User: The target is a DUF7455 domain-containing protein, with this sequence: MSQITTDGTVELERPALSAADRCDMCGAQAYVRVTLVSGELLFCAHHGTEYKPKLIESALEWHDESGRLAEER

The starting design is an 82-residue minibinder: PSPAARKRRLYRRALAIFLIHLADSREARRAADRMARRRGVTLPPLSRKTSSVEQQRWFLEVYRRMSLEQLRSFVRDVDPLQ

Predicted structure:
């Protein structure tokens, strides 16, 4: 049962990030989107994890699709 | 891509570098001030106690006052990679 997709979540979240979306720090595929008052940043799973402690308190929204890495096999 | 699209992509990289590595750096603040002064822009000071929202607003003001080439130069001056 896919409960996370029907209640308060964005029904059209797929594909929120794709291979065309690139990490702003290294250029790898982005799996994390951070919304700030100053704009939007994209990070790969690695940099998203590394930078989350620094950015999370200022983020208006933190969108993390890195669980999709387990699906790409 | 258009010049505006190029500036927006460069802005995102510059913002990320700034917030992750440079917001508390005296060197980054000095570089930003030098770039703004070359354009006749006076920017508010940015202390190490400034909130993240204040840092972001300060960076947006810097961004608005720079051309694409000036933004590239600013990123180069403040990039932690030497």
């Amino acid at each position: 049962m896919s409960q996370i997709t029907t209640d308060g979540t964005v029904e059209l979240e797929r594909p929120a990030l794709s291979a065309a979306d690139r990490c702003d720090m290294c250029g790898a595929q982005a799996y994390v989107r951070v919304t700030l008052v100053s704009g939007e940043l994209l990070f790969c799973a690695h940099h998203g994890t590394e930078y989350k402690p620094k950015l999370i308190e200022s983020a208006l929204e933190w969108h993390d699709e890195s669980g999709r890495l387990a699906e790409e096999r | 891509p258009s010049p505006a699209a190029r500036k927006r992509r460069l802005y995102r990289r510059a913002l990320a570098i700034f917030l992750i590595h440079l917001a508390d750096s005296r060197e980054a603040r000095r570089a930003a001030d030098r770039m703004a002064r070359r354009r006749g822009v006076t920017l508010p000071p940015l202390s190490r106690k400034t909130s993240s929202v204040e840092q972001q607003r300060w960076f947006l003001e810097v961004y608005r006052r720079m051309s694409l080439e000036q933004l590239r130069s600013f990123v180069r001056d403040v990039d932690p990679l030497q």

Where do they meet?

Expert: The binder's first helix lies across target loop residues Asp24 and Met25, strand residues Leu41 and Phe43, and helix residues Tyr51, Lys54 and Leu55. Its third helix meets the target loop from Leu36 to Ser38. All structures and binding outcomes here are computed rather than measured.

User: Each candidate mutates the parent sequence, meaning the best binder so far. Leu71, in helix 4, has no lasting target contact. Does leucine 71 to methionine make a stronger or weaker binder?

Expert: Neither, it is predicted to be about on par. Met71 also stays off the target, and the parent sequence stands.

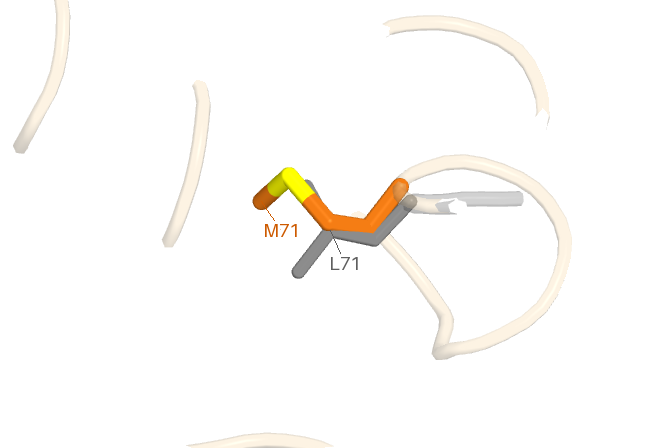
Leucine 71 to methionine, with the old side chain gray and the new orange; target residues, blue in close-ups, are too distant to appear. Here and below, any dashes link polar atoms that lie close in one sampled model; a bond that most other predictions lack is treated as absent in the text.

User: Val53, in helix 3, grazes target Val37. Does valine 53 to threonine help or hurt?

Expert: Neither, by prediction. The similarly sized threonine grazes that residue too, and binder Ile20 gains contact with target Phe43. The mutation is not kept.

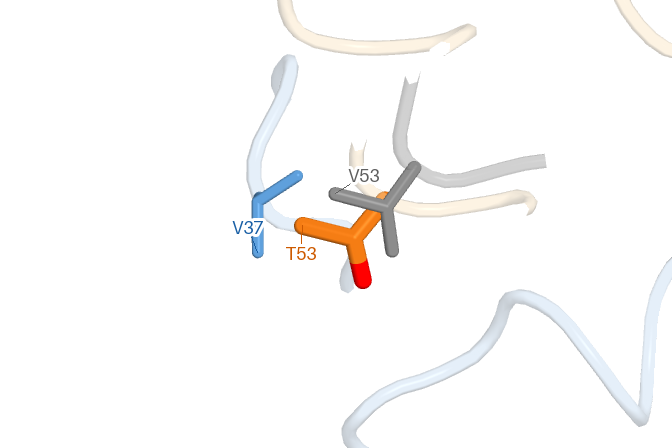
Valine 53 to threonine, beside target Val37.

User: Arg8, in helix 1, has no regular partner on the target. What is the expected outcome of arginine 8 to leucine?

Expert: Probably unchanged binding. Leucine finds no partner either, so the arginine stays.

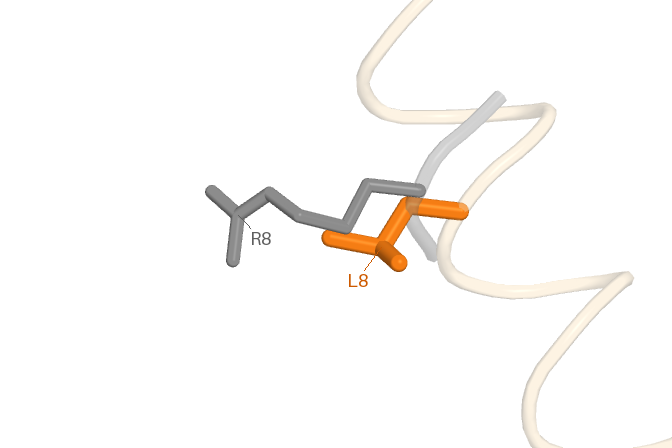
Arginine 8 to leucine, with no target residue close enough to draw.

User: Leu60, in helix 3, rests against target Ser38. How does leucine 60 to serine change binding?

Expert: It leaves predicted binding as is. Serine only brushes target Ser38, while binder Ile20 picks up target Phe43. The parent sequence stands.

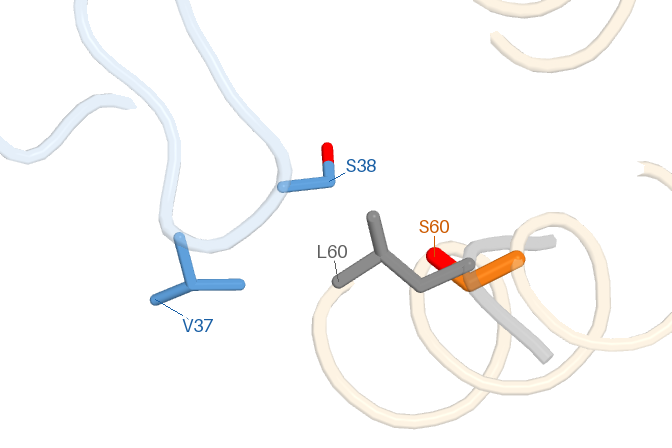
Leucine 60 to serine, near target Val37 and Ser38.

User: At that same contact, does leucine 60 to threonine make the association less stable?

Expert: No, modelled stability is about the same. Threonine hardly reaches target Ser38, binder Ile20 again gains target Phe43, and binder Leu15 loses target Ser38 and Leu41. Leu60 stays, though both candidates suggest its bulk is dispensable.

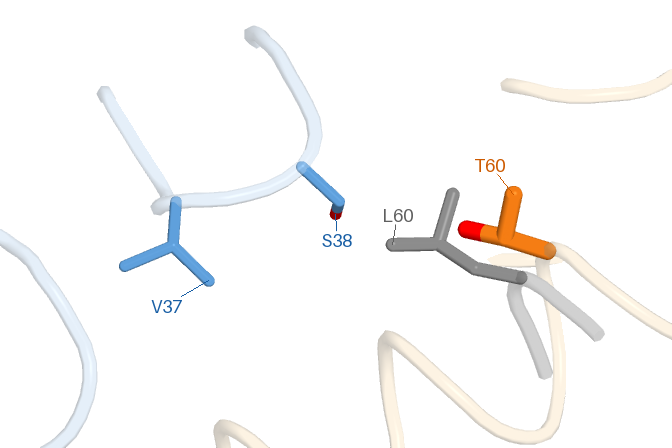
Leucine 60 to threonine, near target Val37 and Ser38.

User: Lys49, in a binder loop, makes no persistent target contact. Is the lysine 49 to methionine candidate stronger or weaker?

Expert: Far stronger by prediction, and it becomes the parent sequence. Met49 makes no persistent contact either. Binder Leu15 loses target Ser38, and binder Ile20 loses its backbone hydrogen bond to target Lys54. These contacts do not explain the gain.

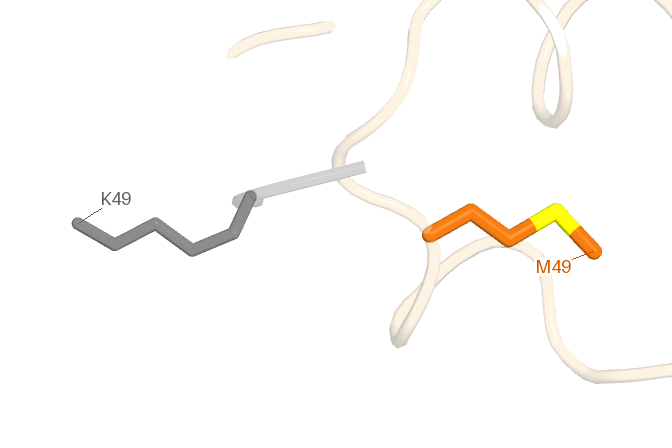
Lysine 49 to methionine, with the old binder laid onto the new pose and no target residue close enough to draw.

User: Pro3, early in helix 1, does not engage the target. Does proline 3 to alanine help or hurt?

Expert: Neither, in the model. Alanine is just as uninvolved and is not carried forward.

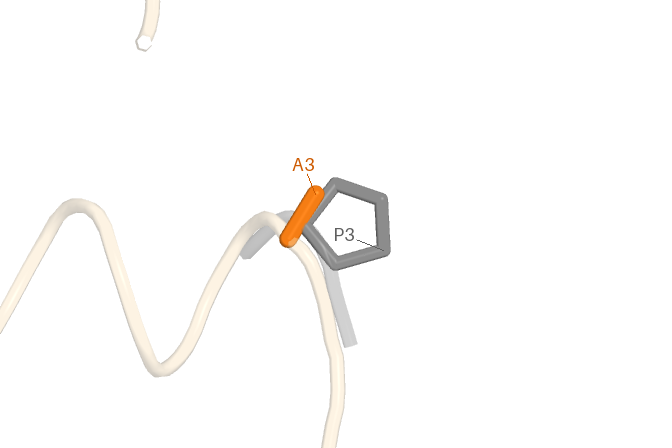
Proline 3 to alanine, with no target residue in drawing range.

User: Binder Leu71 still lacks a target contact. With Met49 in place, what is expected of leucine 71 to methionine?

Expert: Probably improved binding, and this candidate becomes the parent sequence. Met71 has no lasting target contact to account for the predicted gain. The same mutation is neutral in the starting design, so its effect may depend on the rest of the sequence.

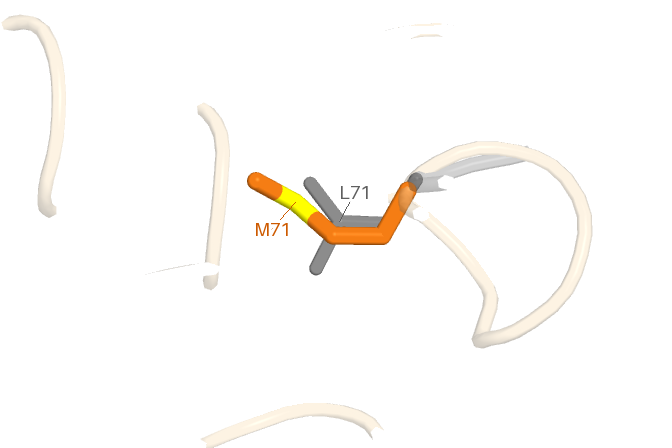
Leucine 71 to methionine, with no target residue near enough to show.

User: Leu15, in helix 1, sits against target Leu41. Briefly, how does leucine 15 to phenylalanine change binding?

Expert: It sharply erodes predicted binding, so leucine stays. The ring reaches target Leu36, Ser38 and Leu41, but binder Ile20 loses target Phe43, and binder Gln56 trades packing against target Val37 for a hydrogen bond to its backbone. The extra bulk may unseat neighbouring contacts.

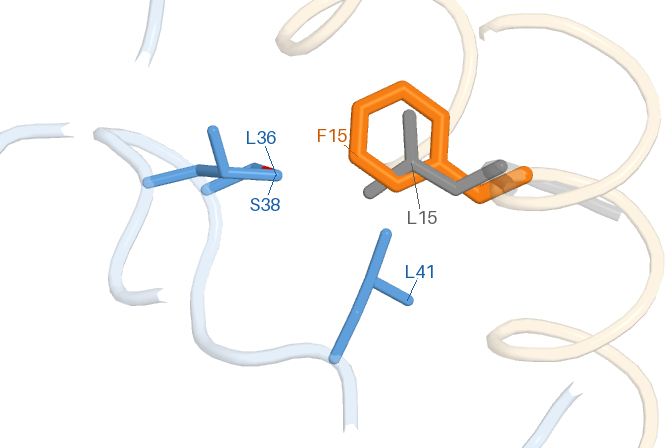
Leucine 15 to phenylalanine, among target Leu36, Ser38 and Leu41.

User: Ile20, in helix 1, nestles against target Phe43, Tyr51 and Leu55. Does isoleucine 20 to aspartate make the association less stable?

Expert: Yes, far less stable in the model, and it is not kept. Aspartate retains contact with target Tyr51 and hydrogen-bonds to it, and forms a salt bridge and backbone hydrogen bond with target Lys54. However, it gives up target Phe43 and Leu55 and lies near negatively charged target Glu50. Contacts at binder Ala16 and Gln56 also shift. The new polar bonds probably cannot repay the lost hydrophobic packing and the charge repulsion.

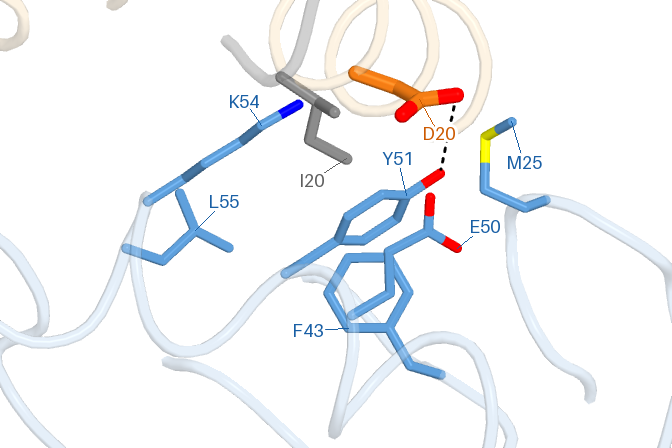
Isoleucine 20 to aspartate, with target Met25, Phe43, Glu50, Tyr51, Lys54 and Leu55.

User: Arg48, in a binder loop, has no consistent target contact. Is the arginine 48 to glycine candidate stronger or weaker?

Expert: Neither, it is predicted to roughly match the parent sequence, which stands. Glycine adds no contact.

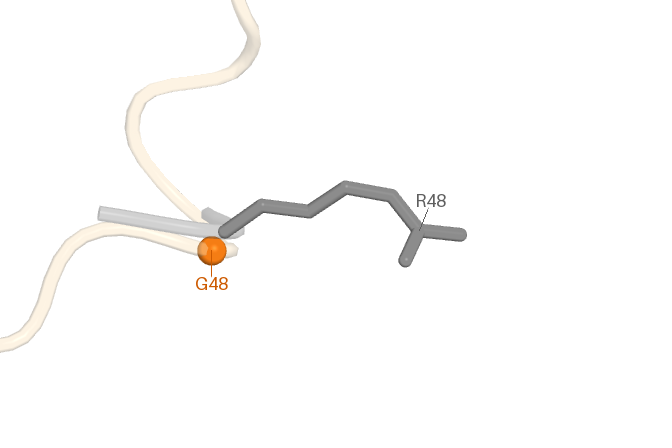
Arginine 48 to glycine, with no target residue close enough to appear.

User: The binder's own Asp24, in a loop, forms a salt bridge with target Lys54. Does aspartate 24 to proline help or hurt?

Expert: It hurts predicted binding greatly, so aspartate stays. Proline has no hold on the target, and binder Arg12 loses target Leu41, although binder Ile20 regains its backbone bond to target Lys54. Losing the charge pair is a likely cause, and proline's rigid backbone may also distort the loop.

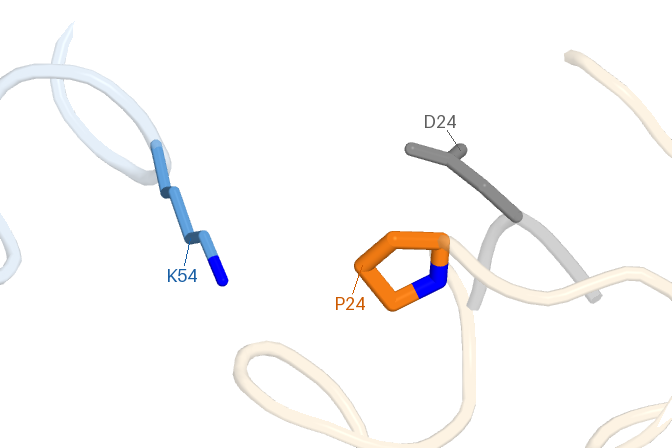
Binder aspartate 24 to proline, beside target Lys54.

User: Back at binder Leu15, against target Leu41, what is the expected outcome of leucine 15 to tryptophan?

Expert: Much diminished binding is expected, and the candidate is dropped. Tryptophan leaves target Leu41 to touch and hydrogen-bond with target Ser38. Binder Tyr11 loses its bond to that serine's backbone, binder Ala16 loses target Phe43, and binder Arg12 swaps target Leu41 for a bond to target Glu40's backbone. Both aromatic mutations suggest limited room here.

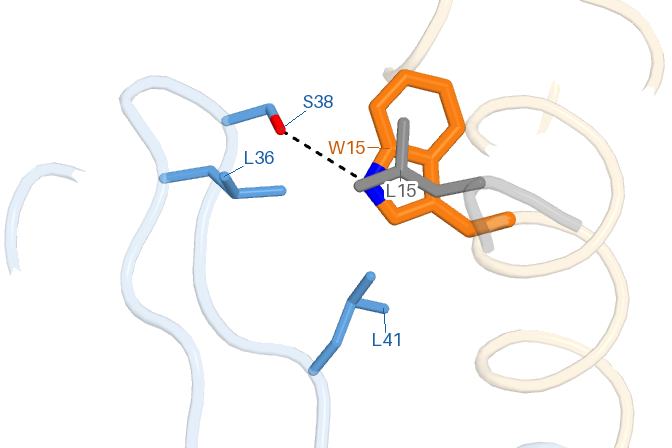
Leucine 15 to tryptophan, among target Leu36, Ser38 and Leu41.

User: Arg13, in helix 1, hydrogen-bonds to the backbone of target Asp24 and Met25. How does arginine 13 to methionine change binding?

Expert: It severely erodes modelled binding, so arginine stays. Methionine only skims target Asp24, binder Arg12 loses target Leu41, and binder Ile20 loses target Leu55. Arginine's side chain probably anchors this target loop by donating hydrogen bonds, which methionine's cannot do.

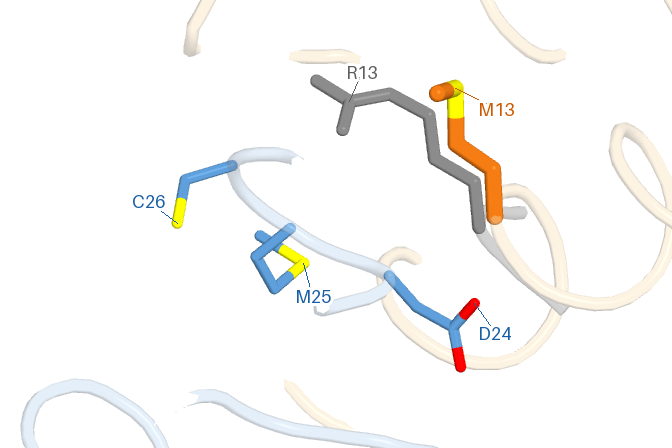
Arginine 13 to methionine, near target Asp24, Met25 and Cys26.

User: Tyr11, in helix 1, hydrogen-bonds to the backbone of target Ser38. Does tyrosine 11 to phenylalanine make the association less stable?

Expert: No, computed stability is about the same, and the parent sequence stands. Lacking the hydroxyl, the ring merely brushes target Ser38. Binder Gln56 gains contact with target Leu36 and a bond to target Val37's backbone, so the lost bond may be either minor or compensated.

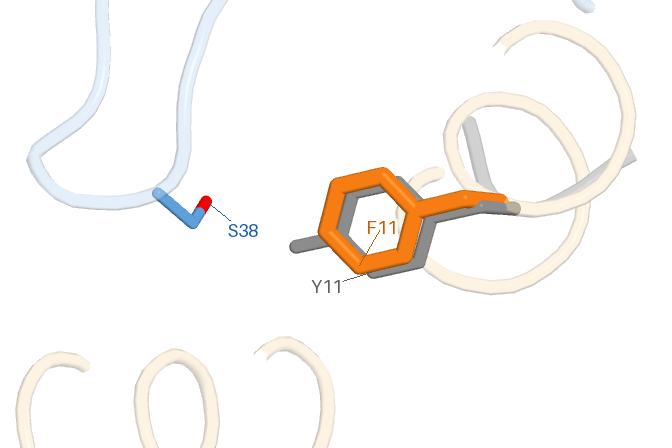
Tyrosine 11 to phenylalanine, beside target Ser38.

User: His21, in helix 1, lightly touches target Met25 and Tyr51. Is the histidine 21 to phenylalanine candidate stronger or weaker?

Expert: Far weaker by prediction, so histidine stays. Phenylalanine presses more fully against both target residues, while binder Arg12 loses target Leu41. The contacts do not clearly explain so large a drop.

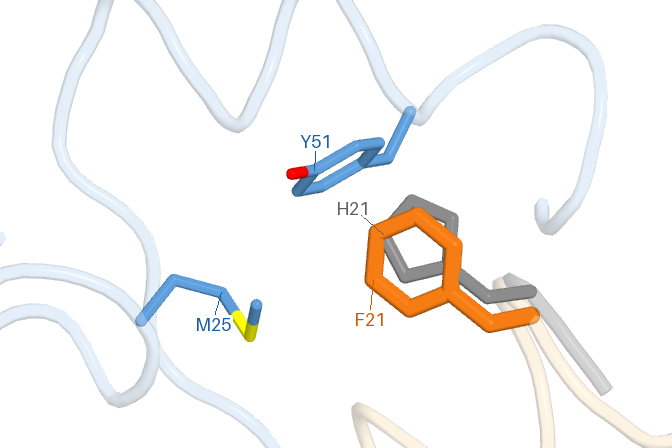
Histidine 21 to phenylalanine, beside target Met25 and Tyr51.

User: Which design is best overall?

Expert: The one combining lysine 49 to methionine with leucine 71 to methionine. It is predicted to bind far better than the start, with a confidently modelled interface.

Its sequence is: PSPAARKRRLYRRALAIFLIHLADSREARRAADRMARRRGVTLPPLSRMTSSVEQQRWFLEVYRRMSLEQMRSFVRDVDPLQ

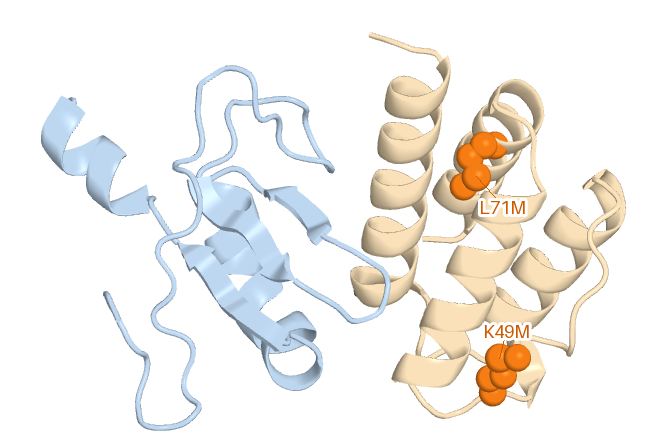
The final complex, with the target pale blue, the binder pale orange, and the changed side chains, Met49 and Met71, as orange spheres.

User: What does this target want from a binder?

Expert: The predictions favor a hydrophobic face on helix 1: binder Leu15 against target Leu41, and binder Ile20 against target Phe43, Tyr51 and Leu55. Binder Ala16, Ile17 and Leu19 complete that face, though no mutation tests them.

Around it, they favor a hydrogen-bond donor, binder Arg13, at the backbone of target Asp24 and Met25, and an acid, binder Asp24, opposite target Lys54. Binder Arg12 pairs with target Asp24, and binder Gln56 bonds to target Ser38, both untested. Methionines at binder positions 49 and 71 are favored for reasons the contacts leave open, while position 60 tolerates serine or threonine and position 11 tolerates phenylalanine.

In the binder, the predictions disfavor large aromatics at 15, a negative charge at 20, methionine at 13, phenylalanine at 21 and proline at 24, even where the new side chain makes contacts of its own.